# Fitting a nanobody to a Cro/C1-type helix-turn-helix protein

How does a binder grip a surface crowded with lysines and arginines? These flexible, charged side chains are comfortable in water, so burying them has a cost that new contacts must repay. That is the problem posed by a patch of helices and loops on this target, a Cro/C1-type HTH DNA-binding domain-containing protein from Paenibacillaceae. Every structure and binding outcome here is computed rather than measured.

Target sequence: MPGVRSNLKEIMRAKDPNLSIRQLAKDIDYHFDSVRKMYKDEMVQYPRDLIWRLCKYFNVSPGHFIVAVHEDEDFNQ

Starting nanobody: QVQLVEYGGGSVQAGGYLRLSCVASGSSISIYDIGWYRQAPGKERELVASIDVDGKTYYADSVKGRFTISRDNAKNTVYLQMNSLKPEDTAVYYCAAYDANGESAPYWGQGTQVTVSS

Computed backbone of the complex, before any changes:
């Protein structure tokens, strides 16, 4: 599906393979359901504050979390 | 709850190939996202590839185009096809199972050694 995807799941796995979204939400002091939506790539609107907290926590820029998906990529699998 | 066992490790020459298997028991692998990790001596465990319950895949830059992850829920198994192997791929390879909602810590296998000689 073309659009924008969240890489939160992949970044968590790369940075801390044992980190749960429950622990992440606690560590960044953010609503669990919002973090879970971003983790599952179900978020329609990305809050500026959530993006900032995640970037600070993982020491990465916003482009690591939110990536464009090109039309040719969304019909695989 | 779920137990994972890795198979298929071994020694190969550079340029060779191996296929790793992550076989699940105690629960269906279909309800888990699966990650393959590797750990070389003196280094931290790193994500190599992952496949979610919907079949969405991810690959580390160091393995893109060389490694392929796939899932066979009927055999309760996730595979890692490793082509064009390099000495830098030498590591213990682990699979990890994550619940699809990400709410708990993962379950780990015991690991399988991959050694790539020049």
């Amino acid at each position: 599906m073309p659009g924008v995807r969240s890489n939160l799941k992949e970044i968590m796995r790369a940075k801390d393979p044992n980190l749960s979204i429950r622990q992440l939400a606690k560590d960044i002091d953010y609503h669990f359901d919002s973090v879970r939506k971003m983790y599952k790539d179900e978020m329609v609107q990305y809050p500026r504050d959530l993006i900032w907290r995640l970037c600070k926590y993982f020491n990465v820029s916003p482009g690591h979390f939110i990536v464009a998906v090109h039309e040719d990529e969304d019909f695989n699998q | 709850q779920v137990q994972l066992v890795e198979y298929g490790g071994g020694s190969v020459q550079a340029g060779g190939y191996l296929r790793l298997s992550c076989v699940a028991s105690g629960s269906s692998i279909s309800i888990y996202d699966i990650g393959w990790y590797r750990q070389a001596p003196g280094k931290e465990r790193e994500l190599v590839a992952s496949i979610d319950v919907d079949g969405k895949t991810y690959y580390a830059d160091s393995v893109k185009g060389r490694f392929t992850i796939s899932r066979d829920n009927a055999k309760n198994t996730v595979y890692l096809q490793m082509n064009s192997l390099k000495p830098e791929d030498t590591a213990v390879y682990y699979c990890a199972a994550y619940d699809a909602n990400g709410e708990s810590a993962p379950y780990w296998g015991q690991g399988t050694q991959v050694t790539v000689s020049s």

Numbering runs sequentially along each chain, without an antibody scheme, and residues belong to the binder unless identified as the target's. Each mutant is compared with the parent sequence, the best design up to that point.

## Ser104Tyr and Ala105Gly

Is the Ser104Tyr/Ala105Gly mutant at least as good as the parent sequence? Yes, it is predicted to match the parent, which stays in place. In CDR3, Tyr104 trades a glancing contact with target Ser20 for packing against target Arg22, while Gly105 gives up a faint touch on target Asn18.

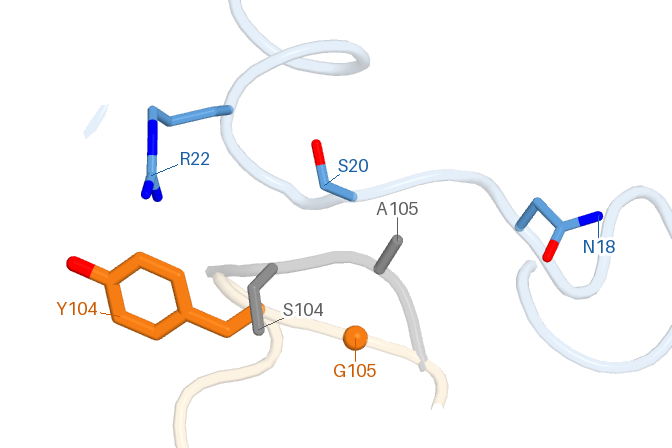
Ser104Tyr and Ala105Gly, with old side chains gray, new ones orange, and target Asn18, Ser20 and Arg22 blue. In every panel, a dashed line is a polar contact in that particular model; the text follows the consensus of the predictions, so the two can differ.

## Asp33Glu and Ala100Val

Would Asp33Glu with Ala100Val hurt binding? No, little effect is expected, and neither is kept. In CDR1, the longer Glu33 preserves the salt bridges to target Lys9 and Arg13. Val100, like the alanine before it, only grazes target Tyr39.

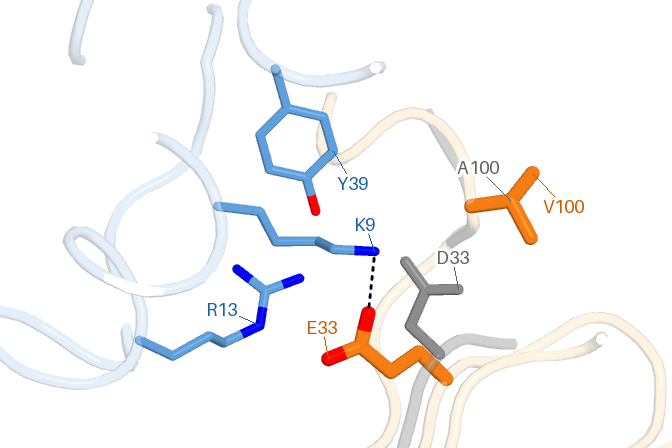
Asp33Glu and Ala100Val beside target Lys9, Arg13 and Tyr39.

## Ser104Met

Is Ser104Met predicted to improve on the parent sequence? No, the two are roughly equal, so serine stays. It only brushes target Ser20, and methionine finds no lasting partner, which suggests that this position contributes little.

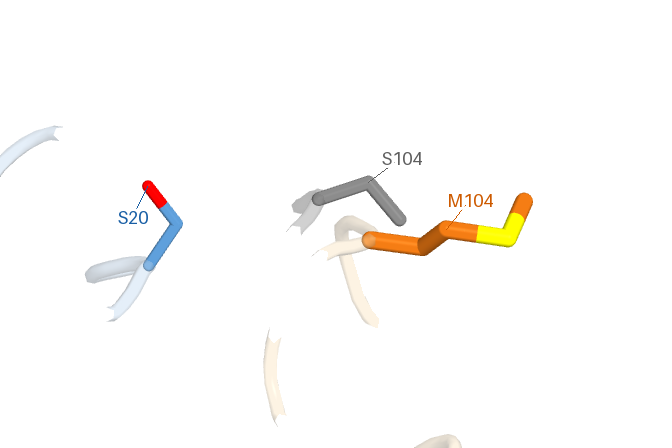
Ser104Met near target Ser20.

## Tyr98Gln and Ala100Leu

Is Tyr98Gln with Ala100Leu a gain, a loss or neutral? It is a large predicted loss and is discarded. In the parent's CDR3, Tyr98 lies against target Arg13 and Pro17 and hydrogen-bonds to that proline's backbone, while Ala100 hardly reaches the target. The mutant cannot be placed reliably, so its contacts offer no explanation.

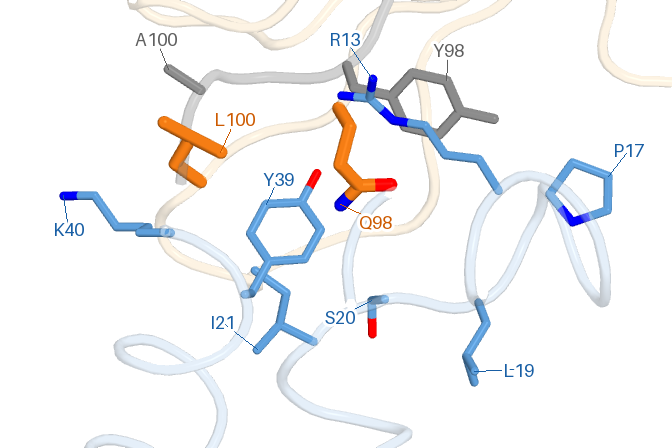
Tyr98Gln and Ala100Leu among target residues including Arg13, Pro17, Tyr39 and Lys40.

## Tyr98Asn and Gly102Arg

What do Tyr98Asn and Gly102Arg do to binding? They greatly weaken it in the prediction and are dropped. The Tyr98 ring disappears, and Gly102, which shares a backbone hydrogen bond with target Ile21, acquires a bulky cation near a basic surface. Either could be responsible, and no dependable model of the complex emerges.

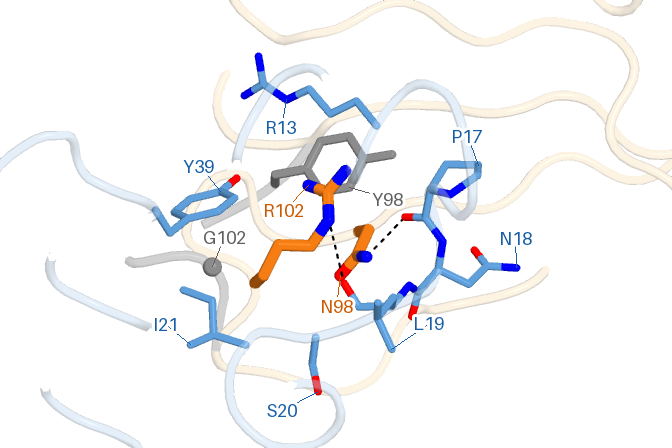
Tyr98Asn and Gly102Arg among target residues including Arg13, Pro17 and Ile21.

## Thr57Tyr and Tyr98Phe

Is binding tighter or looser after Thr57Tyr and Tyr98Phe? It is predicted to be tighter, and this mutant becomes the parent sequence. In CDR2, Thr57 only skims target Gln77, whereas Tyr57 rests against target Asn76. Phe98 loses the hydrogen bond but still packs against target Arg13 and Pro17. The hydroxyl at 98 thus seems dispensable, although neither mutation can be credited alone.

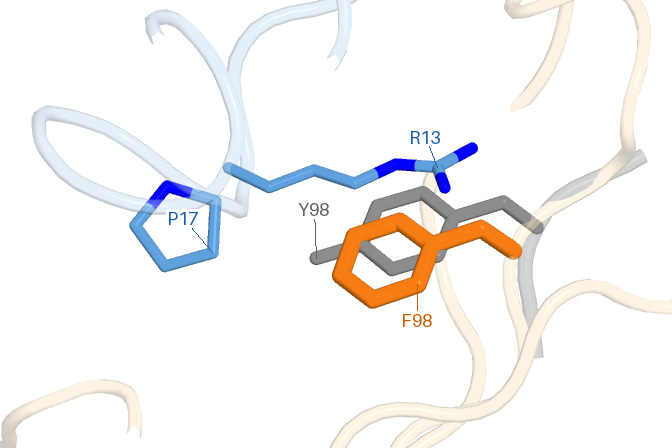
Tyr98Phe with target Arg13 and Pro17.

## Asp52Glu

Does Asp52Glu clear the bar set by the parent sequence? Yes, it is predicted to surpass it and is carried forward. Both acids at this CDR2 position form a salt bridge with target Lys9. The extra methylene may improve that pairing, but it also brings the charge near target Glu10, so the contacts do not readily explain the gain.

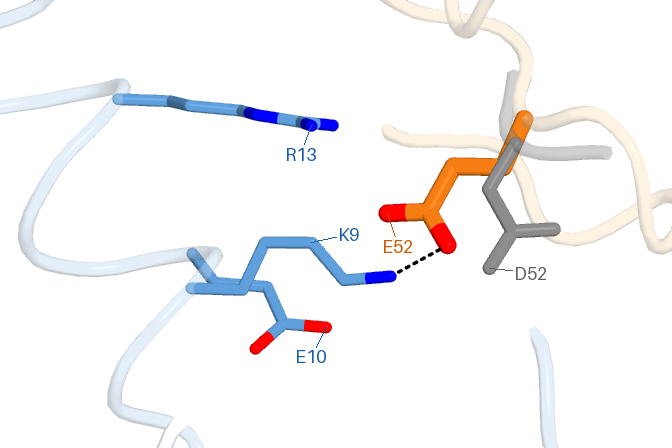
Asp52Glu with target Lys9, Glu10 and Arg13.

## Asp33Glu and Tyr57Phe

Would Asp33Glu with Tyr57Phe hurt binding? Yes, it is predicted to hurt badly, and the parent stands. Asp33 pairs with target Lys9 and Arg13, and Tyr57 holds target Asn76, but the mutant has no trustworthy docked position. Since Glu33 is tolerated in the starting background, the cause may be the lost hydroxyl at 57 or a poor fit between Glu33 and the adopted mutations.

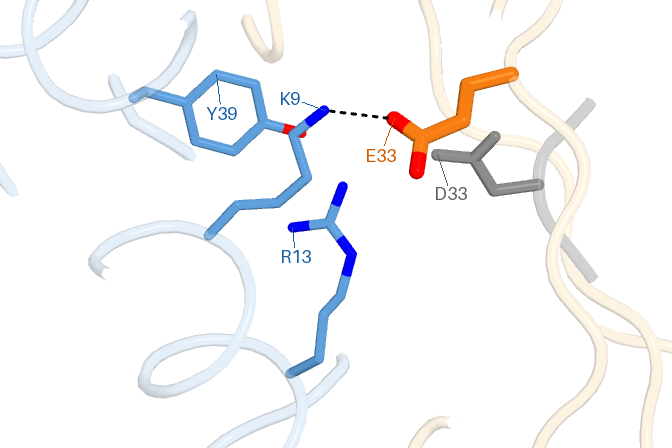
Asp33Glu with target Lys9, Arg13 and Tyr39.

## Asn101Asp

Is Asn101Asp predicted to be an improvement? No, it comes out about level and is not adopted. Asn101 hydrogen-bonds to target Lys40, yet the aspartate forms no salt bridge there and merely grazes target Ile21 and Tyr39. A salt bridge gained between Glu103 and target Arg22 may compensate.

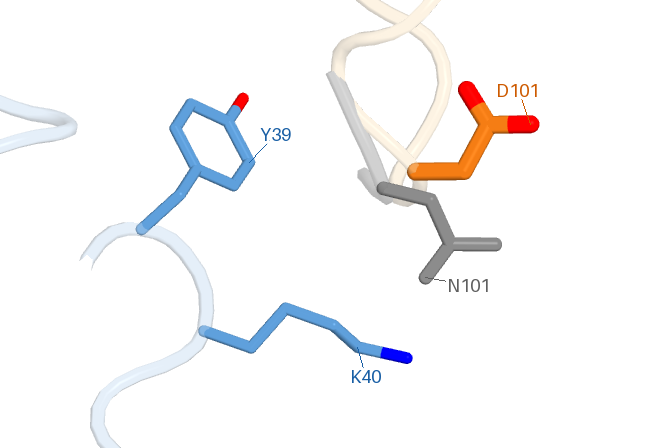
Asn101Asp near target Tyr39 and Lys40.

## Asp33Trp and Asp99Gly

Do Asp33Trp and Asp99Gly amount to a gain, a loss or no change? They give a severe predicted loss and are rejected. Tryptophan cannot replace the salt bridges from Asp33 to target Lys9 and Arg13. Asp99 makes only faint contacts, though glycine could loosen CDR3. With no reliable model of the mutant complex, both explanations remain inferences.

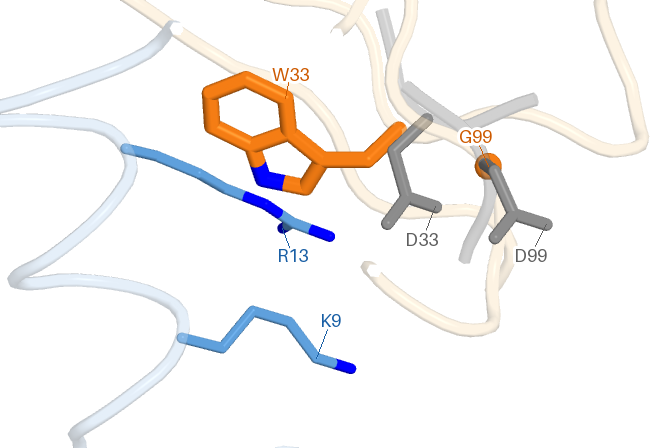
Asp33Trp and Asp99Gly with target Lys9 and Arg13.

## Ala100Glu

What does Ala100Glu do to binding? Predicted binding holds steady, and the parent is retained. Like alanine, glutamate only brushes target Lys9, Arg13 and Tyr39. Placing an acid near basic residues does not guarantee a salt bridge.

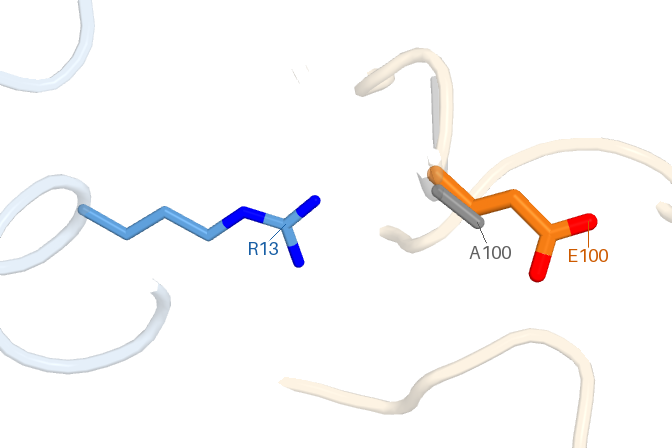
Ala100Glu near target Arg13.

## Tyr59Ala and Pro106Phe

Do Tyr59Ala and Pro106Phe make binding tighter or looser? It is predicted to be much looser, so neither is kept. Position 59 in CDR2 loses its backbone hydrogen bond to target Gln77. In CDR3, Pro106 sits against target Pro17 and Asn18, whereas Phe106 meets target Asn18 and Leu19. Losing proline's rigidity may matter, but the two effects cannot be separated.

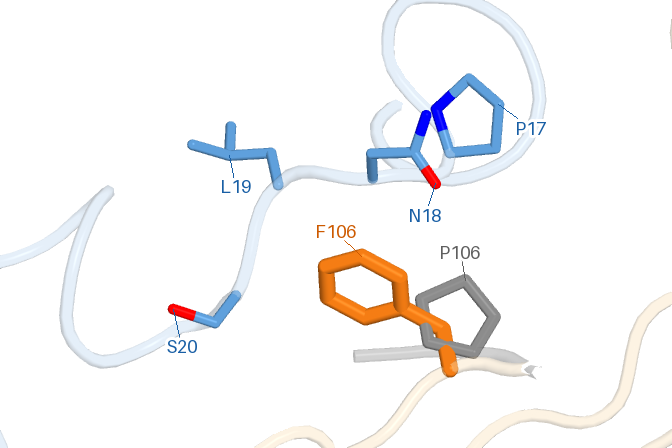
Pro106Phe with target Pro17, Asn18, Leu19 and Ser20.

## Ala100Pro and Asn101Asp

Is the Ala100Pro/Asn101Asp mutant at least as good as the parent sequence? Yes, it is predicted to be better and takes over as parent. Pro100 and Gly102 both gain backbone hydrogen bonds to target Tyr39, and position 101 turns its hydrogen bond with target Lys40 into a salt bridge. Because Asn101Asp alone is neutral, the proline appears to make the difference, perhaps by holding the loop so that the acid can reach its partner.

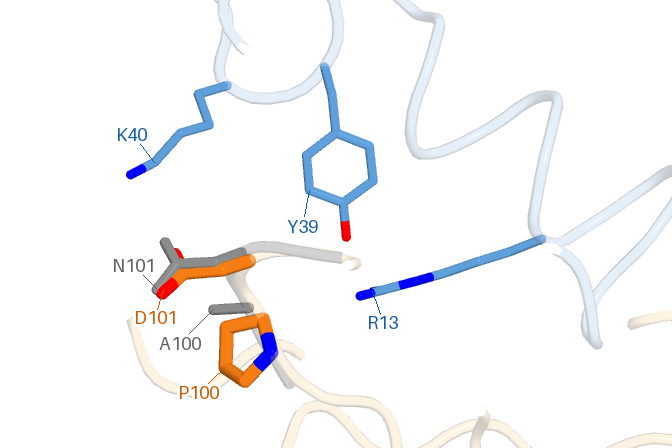
Ala100Pro and Asn101Asp with target Arg13, Tyr39 and Lys40.

## Asp101Trp and Gly102Met

Would Asp101Trp with Gly102Met hurt binding? Yes, heavy damage is predicted, and the parent stays. The salt bridge to target Lys40 vanishes, as do the backbone hydrogen bonds from positions 100 and 102 to target Tyr39 and from 102 to target Ile21. The added bulk probably keeps this turn from lying close to the target.

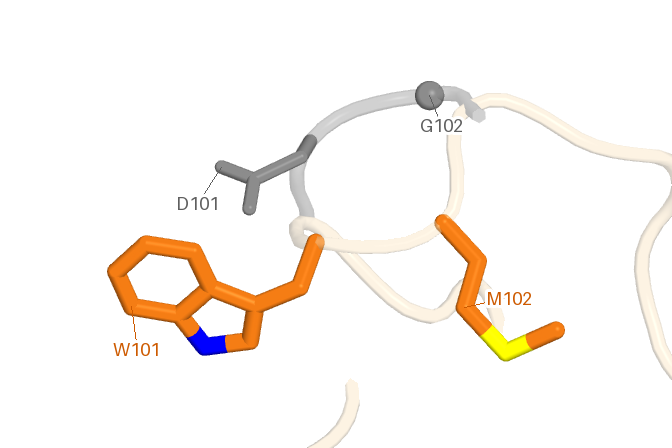
Asp101Trp and Gly102Met, with the parent superimposed on the mutant's pose and no target residues drawn.

## Glu52Ala and Tyr59Asp

Are Glu52Ala and Tyr59Asp predicted to improve on the parent sequence? No, they are a step backward and are left out. Ala52 cannot pair with target Lys9, and Asp59 loses the backbone hydrogen bond to target Gln77. CDR3 also rearranges its contacts, with Gly102 releasing target Ile21 and Tyr39, so the harm may extend beyond CDR2.

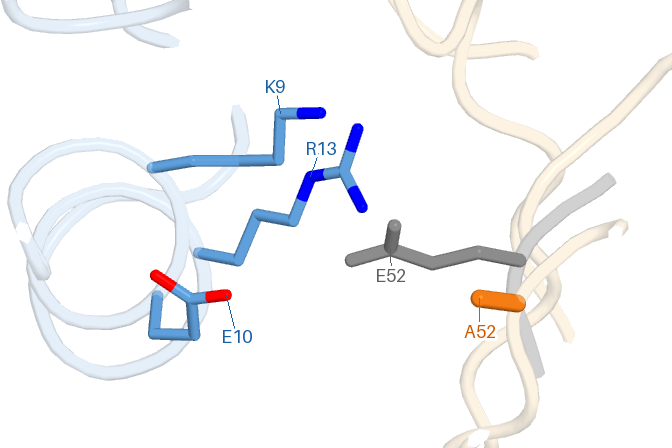
Glu52Ala with target Lys9, Glu10 and Arg13.

## Tyr59Ser and Phe98Leu

Is Tyr59Ser with Phe98Leu a gain, a loss or neutral? It is computed to be neutral, leaving the parent unchanged. Ser59 lets go of target Gln77, and Leu98 still packs against target Arg13 but no longer against target Pro17. New backbone hydrogen bonds from Asp99 to target Arg13 and Tyr39 may offset these losses.

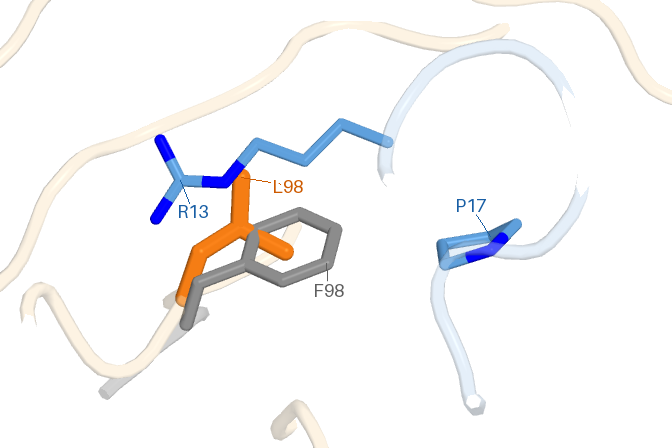
Phe98Leu with target Arg13 and Pro17.

## Phe98Glu

What does Phe98Glu do to binding? Nothing notable happens to its predicted strength, and Phe98 stays. The binder does shift, however: Glu98 leaves target Arg13 and Pro17 to pack against and hydrogen-bond with target Tyr39, while Asp33 exchanges target Arg13 for target Lys40. The tie therefore seems to reflect a different arrangement of contacts.

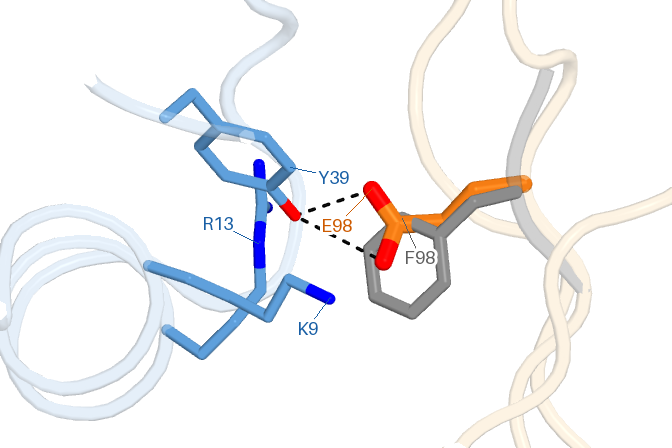
Phe98Glu with target Lys9, Arg13 and Tyr39, the parent superimposed on the mutant's pose.

## Pro100Tyr and Asp101Asn

Is binding tighter or looser after Pro100Tyr and Asp101Asn? Looser binding is expected, and the pair is set aside. Tyr100 leans on target Lys40, but positions 100 and 102 lose their backbone hydrogen bonds to target Tyr39. Asn101 offers that lysine a hydrogen bond in place of a salt bridge. This fits the idea that proline and aspartate work together.

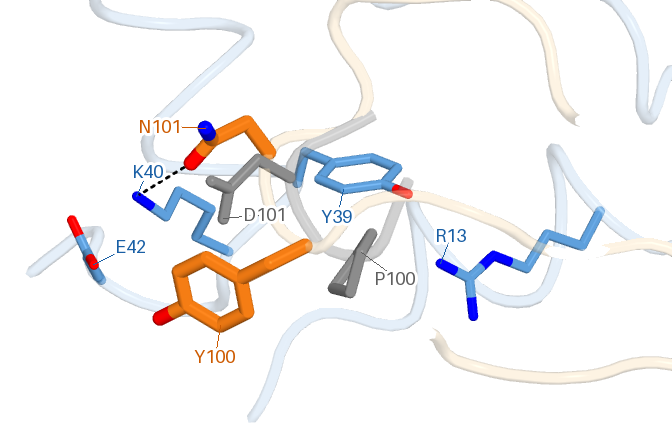
Pro100Tyr and Asp101Asn with target Arg13, Tyr39, Lys40 and Glu42.

## Tyr57Trp and Tyr59Phe

Does Tyr57Trp with Tyr59Phe measure up to the parent sequence? Yes, it is predicted to equal the parent, without replacing it. Trp57 loses the backbone hydrogen bond to target Asn76 but spreads across target Asn76 and Gln77. Phe59 keeps its backbone hydrogen bond to target Gln77, which evidently needs no hydroxyl.

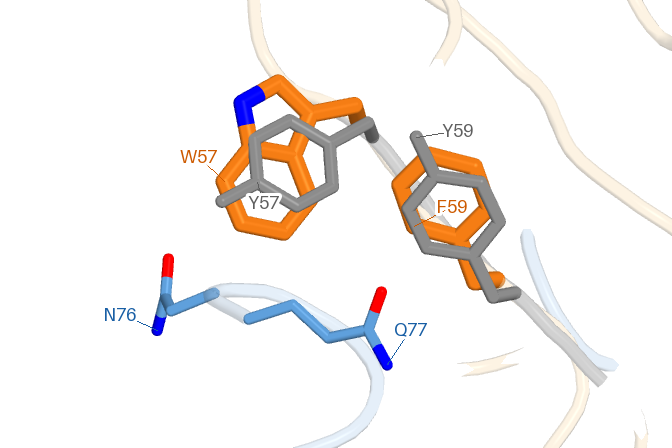
Tyr57Trp and Tyr59Phe with target Asn76 and Gln77.

## The resulting design

The best design carries Asp52Glu, Thr57Tyr, Tyr98Phe, Ala100Pro and Asn101Asp. It is predicted to bind far better than the starting nanobody, and its interface is modelled with confidence.

Final sequence: QVQLVEYGGGSVQAGGYLRLSCVASGSSISIYDIGWYRQAPGKERELVASIEVDGKYYYADSVKGRFTISRDNAKNTVYLQMNSLKPEDTAVYYCAAFDPDGESAPYWGQGTQVTVSS

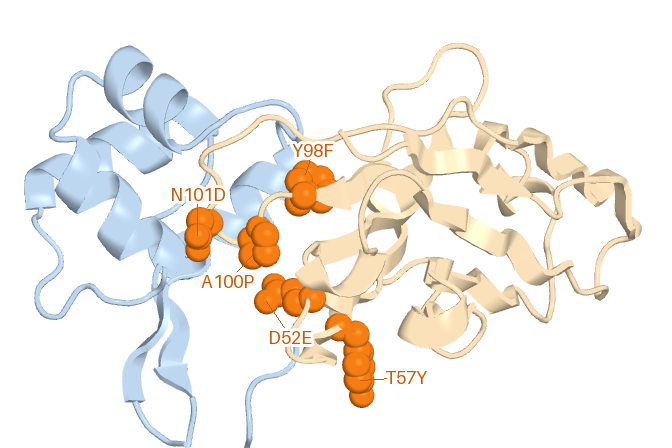
The final complex, with the target pale blue, the binder pale orange and side chains that differ from the start as orange spheres.

## What this target wants from a binder

The predictions favor acids with specific partners: Asp33 for target Arg13, Glu52 for target Lys9 and Asp101 for target Lys40. They also favor a compact Pro100-Asp101-Gly102 turn, which makes backbone hydrogen bonds with target Ile21 and Tyr39.

Around these polar contacts, the models rely on rings for packing. Phe98, Pro106 and the framework's Tyr37 and Trp108 gather around target Arg13, Pro17 and Asn18, although position 98 also accepts leucine or, with a shifted pose, glutamate. Aromatic residues at 57 to 59 meet target Asn76 and Gln77, with tyrosine or tryptophan serving at 57.

The predictions argue against bulky replacements at 33, 101, 102 and 106, amides at 98 and removing the acid at 52, though each warning comes from paired mutations. Larger side chains at 104 and an unpartnered acid at 100 bring no predicted benefit.